The target is ribosomal RNA-processing protein 40 from Streptophyta.

Target sequence: MKVEGTDDGAVAAAGVGPTGVSPFVSKVLAPGDIVLDLNSTNKVLRVGSGLRQDGDSILATKAGKLRFQKQSNKYWVEGSQKRYIPNVEDTVVGIMVDRRSEMFILDIGGPAFGSLPILAFEGATRRNIPNLQIGAAVYARVVNAHRDSDPELSCTDAAGKSAGFGPLKGGFIFDCSTGLARGLLSKPTPPVLEVLGKSLSFEIAVGLNGRVWVNAPKVATIITVSNAIQNAEFLSPTQQHIMVKKLLEDSQ

Starting minibinder: MDLNKIYSFDEGFRLGKELMKQGKENYIIKVRLDDTIFLASIKIVKNLDGELIFQMVLLFKIKSN

Every structure and binding outcome described here is a computational prediction, with nothing measured.

The first design combines F13H and I53V. The binder's Phe13, on its first helix, lies against the target's Ile223, Asn227, Leu247 and Asp250, while Ile53, on its third strand, touches target Phe172 and Ile223. The pair is expected to hurt badly and is dropped. No reliable bound arrangement emerges. Smaller, more polar histidine may cover this largely hydrophobic patch poorly, but the two mutations cannot be separated here.

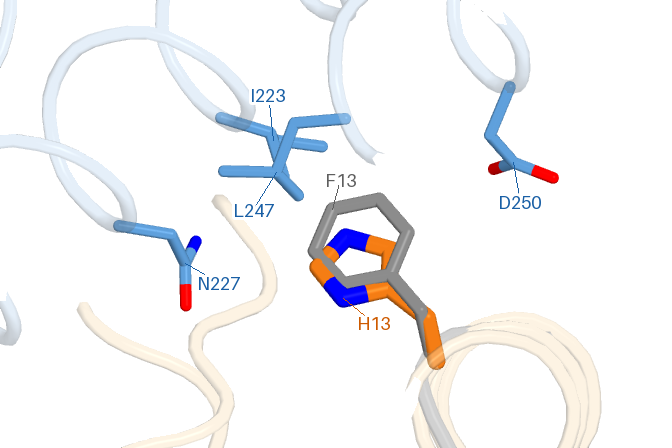
F13H on the earlier pose, with the old side chain in gray, the new one in orange, and target Ile223, Asn227, Leu247 and Asp250 in blue. Here and below, any dashes link polar atoms that lie close in one sampled model; a bond that most other predictions lack is treated as absent in the text.

D49N removes the charge from a binder loop residue that grazes the target's Gly170 and Gly171. It is expected to make little difference, so the starting design stays. The binder shifts, but Asn49 brushes the same glycines, suggesting that the charge matters little at this stage.

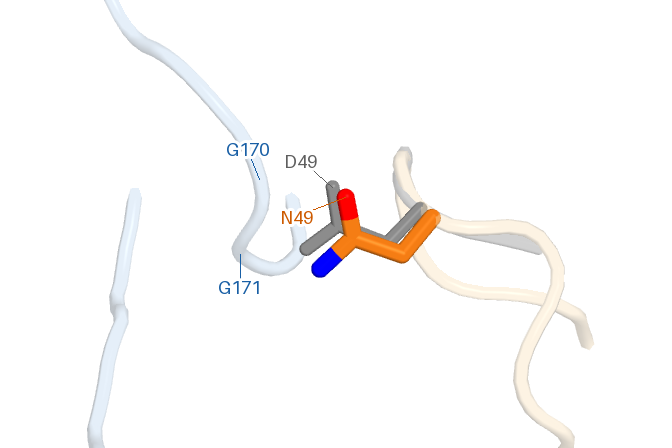
D49N beside target Gly170 and Gly171.

Next come F38Y and N47S on the binder's second strand, where Phe38 rests on target Leu235 and Asn47 on target Phe172. Predicted binding is about the same, and neither is kept. Both new side chains retain those partners in a shifted pose, probably because tyrosine preserves the aromatic ring and serine remains small and polar.

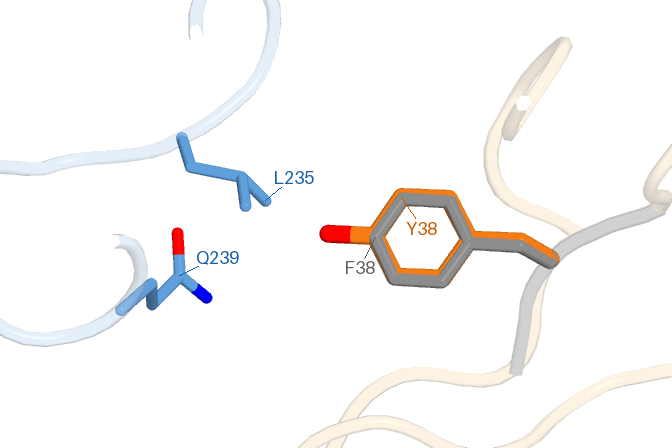
F38Y with target Leu235 and Gln239.

D10N and L33I alter the binder's Asp10, which forms a salt bridge with target Lys246, and its first-strand Leu33, which nestles among target Leu235, Ile242, Met243 and Lys246. Together they are expected to hurt and are discarded. The pose moves: Asn10 touches Lys246 without the charge pairing, and Ile33 reaches only target Leu235 and Gln239. Either the lost salt bridge or the differently branched side chain could be responsible.

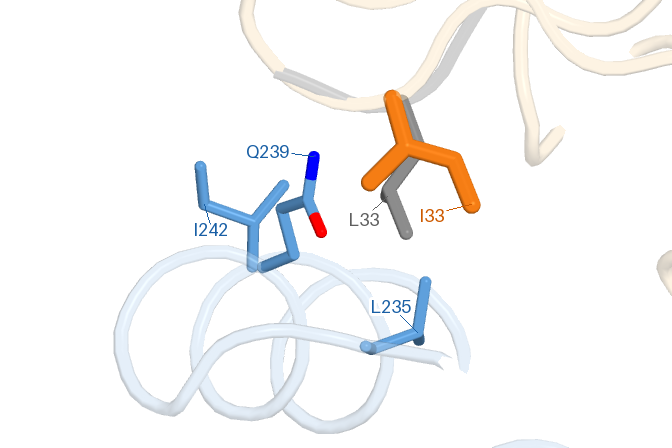
L33I near target Leu235, Gln239 and Ile242.

F38H returns to the binder ring that rests on target Leu235. This is expected to hurt a great deal, leaving the start as the best design so far. The binder can no longer be placed with confidence. Since tyrosine is tolerated, the likely requirement is a ring larger and more hydrophobic than histidine's.

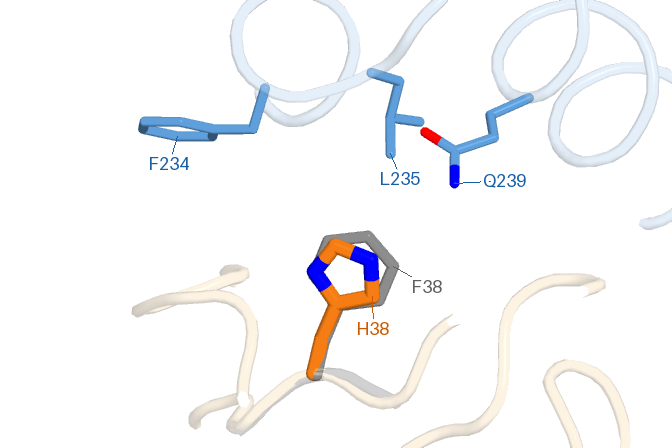
F38H on the earlier pose, near target Phe234, Leu235 and Gln239.

L59E puts a charge on a binder loop position where leucine has no consistent target contact. It is expected to help, and this becomes the best design so far. Glu59 only grazes target Thr61, which hardly explains the gain. Replacing an exposed greasy side chain with a water-friendly one may simply suit the loop.

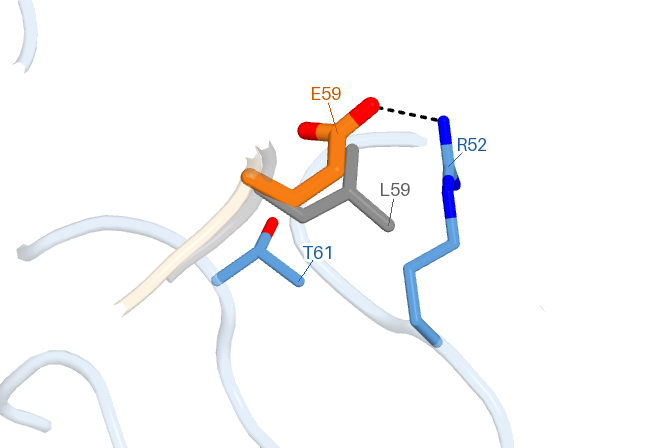
L59E with target Arg52 and Thr61.

On that background, K30H and K46V replace two binder lysines. Lys30, on the first strand, has no regular target partner, and Lys46, on the second, just reaches target Phe172. The combination is expected to hurt and is not kept. In a shifted pose, His30 meets target Gln53, Val46 makes no stable contact, and the binder's Asn47 and Asp49 engage target Gly171. Added contacts evidently do not guarantee improvement, and these leave the decline unexplained.

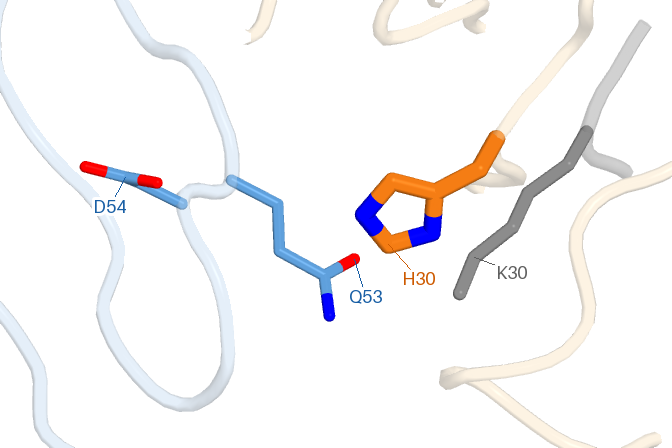
K30H near target Gln53 and Asp54.

F60R changes a binder loop phenylalanine that leans on the target's Gly32 and Leu59. The expected effect is neutral, and Phe60 stays. Arg60 has no persistent target contact, so the packing it gives up is probably peripheral.

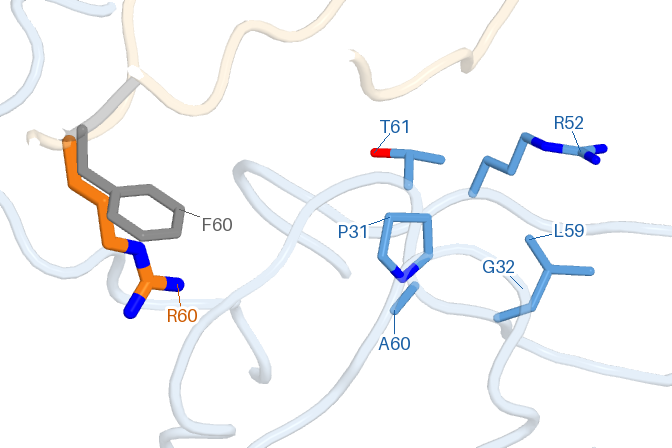
F60R with target residues including Pro31, Gly32 and Leu59.

Q55P falls in the binder's third strand, where Gln55 touches target Phe172 and hydrogen bonds to target Gln230. It is expected to hurt severely and is rejected. No dependable complex is predicted. Proline removes the side-chain amide and the backbone NH, and it probably distorts a strand whose neighbouring residues make backbone hydrogen bonds to target Asn227 and Asn231.

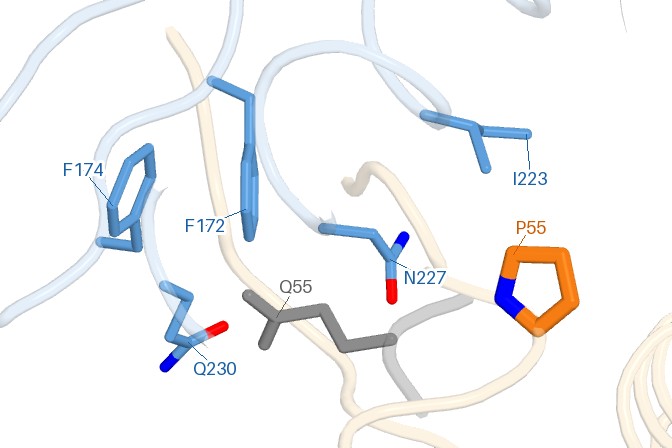
Q55P on the earlier pose, with target Phe172, Asn227 and Gln230.

I53V and V57L sit on that same strand. The binder's Ile53 contacts target Phe172 and Ile223, while its Val57 skims target Gln230 and Asn231. This pair is expected to help, and both join L59E in the best design so far. Val53 keeps its partners, Leu57 settles against Gln230, and the binder's Asp49 now lies against target Gly170 and hydrogen bonds to the backbone of Gly171. Less bulk at one site and more reach at the other may seat the strand better, though neither mutation can take sole credit. Valine's acceptability here also points to F13H as the likelier problem in the first design.

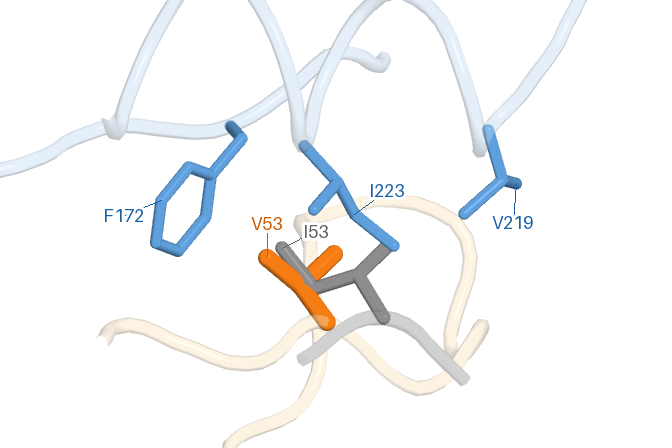
I53V among target Phe172, Val219 and Ile223.

With L58I, the change is to a binder loop leucine that touches target Asn231 and Leu235 and hydrogen bonds to Asn231 through its backbone. The swap is expected to hurt, so leucine remains. Ile58 keeps all those contacts, which leaves no obvious cause. Branching closer to the backbone may fit this loop less comfortably.

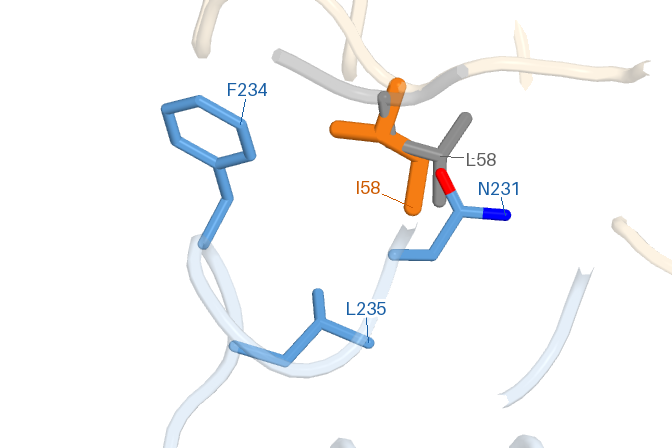
L58I beside target Asn231, Phe234 and Leu235.

The next design pairs F13K with F60R. In the best design so far, the binder's Phe13 covers target Ile223, Asn227 and Leu247, and its Phe60 no longer has a steady partner. These mutations are expected to hurt greatly and are dropped. Lys13 turns to a salt bridge with target Asp250 and a hydrogen bond to the backbone of target Lys246, while Arg60 brushes target Ala30. The binder shifts, losing contacts that include its Met20 with target Ile223. Given F60R's earlier neutrality, the likely lesson is that polar bonds cannot replace the ring at position 13.

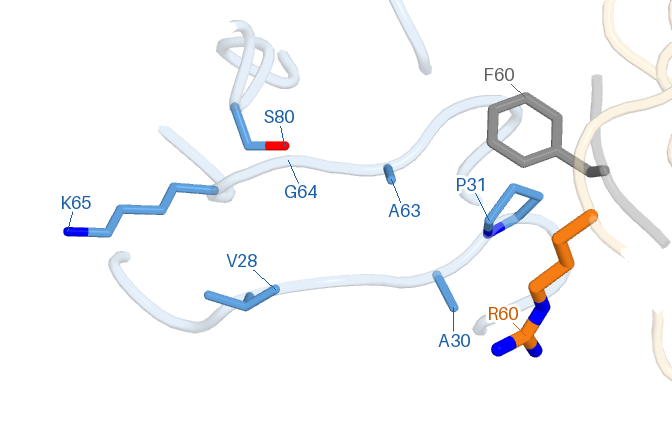
F60R near target Val28, Ala30 and Pro31.

V53L and L57V revisit the binder's Val53, against target Phe172 and Ile223, and its Leu57, against target Gln230. Together they are expected to hurt, and neither is carried forward. Both positions keep their partners, but the binder's Asp49 loses its hold on target Gly170 and Gly171. This suggests that side-chain shape along the strand influences how the nearby loop sits, without showing which mutation matters more.

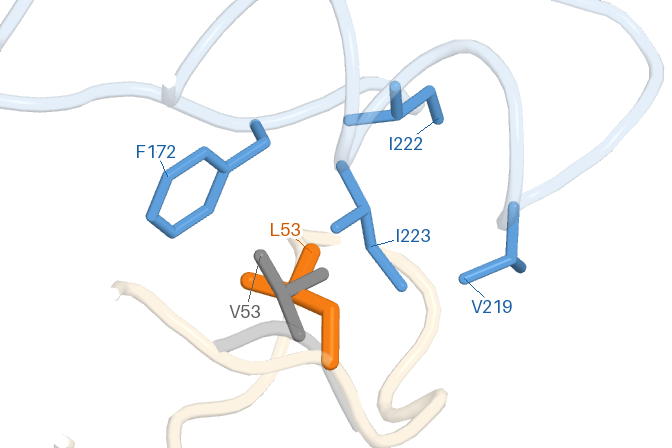
V53L with target Phe172, Val219, Ile222 and Ile223.

A40S, on the binder's second strand, is combined with F60R. Neither original residue consistently touches the target. The design is expected to hurt binding heavily and is set aside. The pose moves, with Ser40 still lacking a stable contact and Arg60 grazing target Ala30, so the contacts explain little. Serine might disturb the binder's own packing, or arginine might be less acceptable on this background.

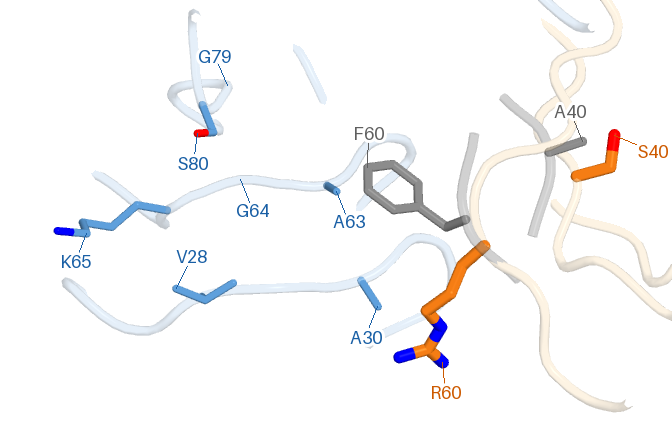
F60R and A40S, with target residues including Val28, Ala30 and Lys65.

F9E places an acid on the binder's first helix, where Phe9 lies across target Met243, Lys246 and Leu247. It is expected to hurt sharply, and Phe9 is retained. The prediction finds no convincing bound position. Although glutamate could in principle pair with Lys246, this site appears to need a ring covering the nonpolar side chains and the lysine's hydrocarbon stem.

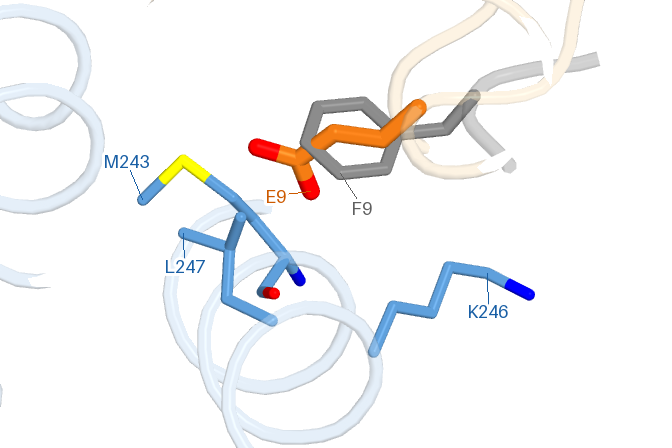
F9E on the earlier pose, facing target Met243, Lys246 and Leu247.

F13S and E59L replace the binder's Phe13, over target Ile223, Asn227 and Leu247, and its Glu59, which now rests against target Phe234. The pair is expected to hurt a lot and is discarded. No trustworthy pose results. Serine is probably too small and polar for the Phe13 site, but undoing the favorable L59E may contribute too.

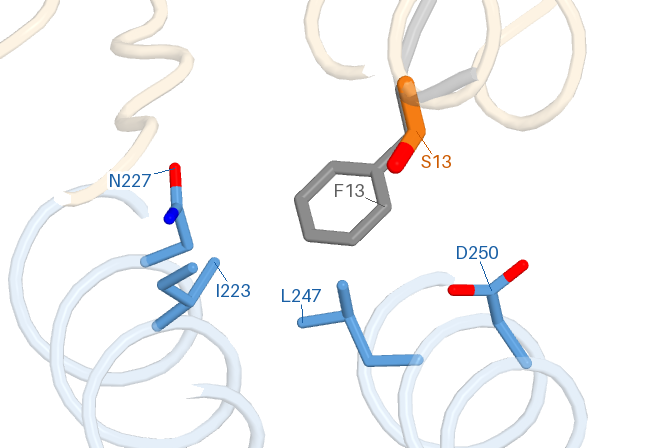
F13S on the earlier pose, with target Ile223, Asn227, Leu247 and Asp250.

F9Q and M56Q put glutamine in place of the binder's Phe9, which contacts target Met243, Lys246 and Leu247, and its Met56, whose backbone hydrogen bonds to target Asn227 and Asn231. They are expected to hurt severely, and neither is adopted. Again the binder has no reliable placement. Losing the ring would fit the F9E result, although the methionine side chain may also support the binder's fold.

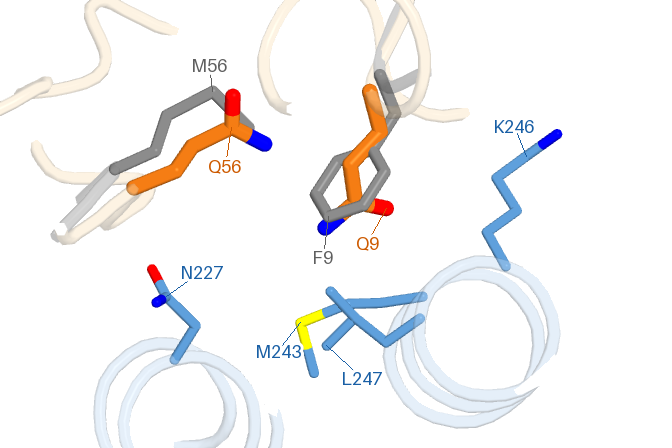
F9Q and M56Q on the earlier pose, with target Asn227, Met243, Lys246 and Leu247.

The best design overall carries I53V, V57L and L59E. Its interface is modelled with confidence, and its predicted binding is far better than that of the start.

Final sequence: MDLNKIYSFDEGFRLGKELMKQGKENYIIKVRLDDTIFLASIKIVKNLDGELVFQMLLEFKIKSN

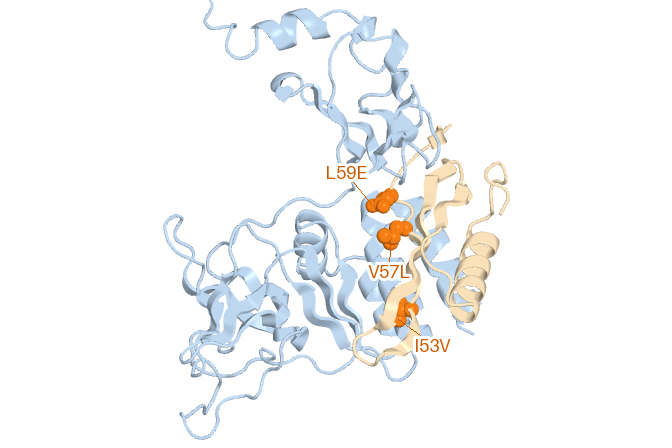
The final complex, with the target in pale blue, the binder in pale orange, and the side chains changed by I53V, V57L and L59E as orange spheres.

For this target, the predictions favor a binder that covers the exposed helical surface with large hydrophobic side chains. The binder's Phe9 lies over target Met243, Lys246 and Leu247, and its Phe13 over target Ile223, Asn227 and Leu247. Its Leu33 and Phe38 gather around target Leu235, with tyrosine apparently acceptable at 38. Salt bridges border this patch, from binder Asp10 to target Lys246 and from binder Lys17 to target Asp250.

They also favor an intact third strand and adjoining loop, offering backbone hydrogen bonds from binder positions 54, 56 and 58 to target Asn227 and Asn231. The preferred binder side chains here are Val53 together with Leu57, leucine at 58 and glutamate at 59, while the binder's Leu48 and Asp49 hold the target loop at Gly170 and Gly171.

The changes to avoid, by these predictions, are polar or charged replacements for the binder's rings at 9 and 13, histidine at 38, proline at 55 and isoleucine at 58. Even a conservative swap that keeps every contact can lower predicted binding, and new polar bonds are unlikely to make up for uncovering the hydrophobic patch.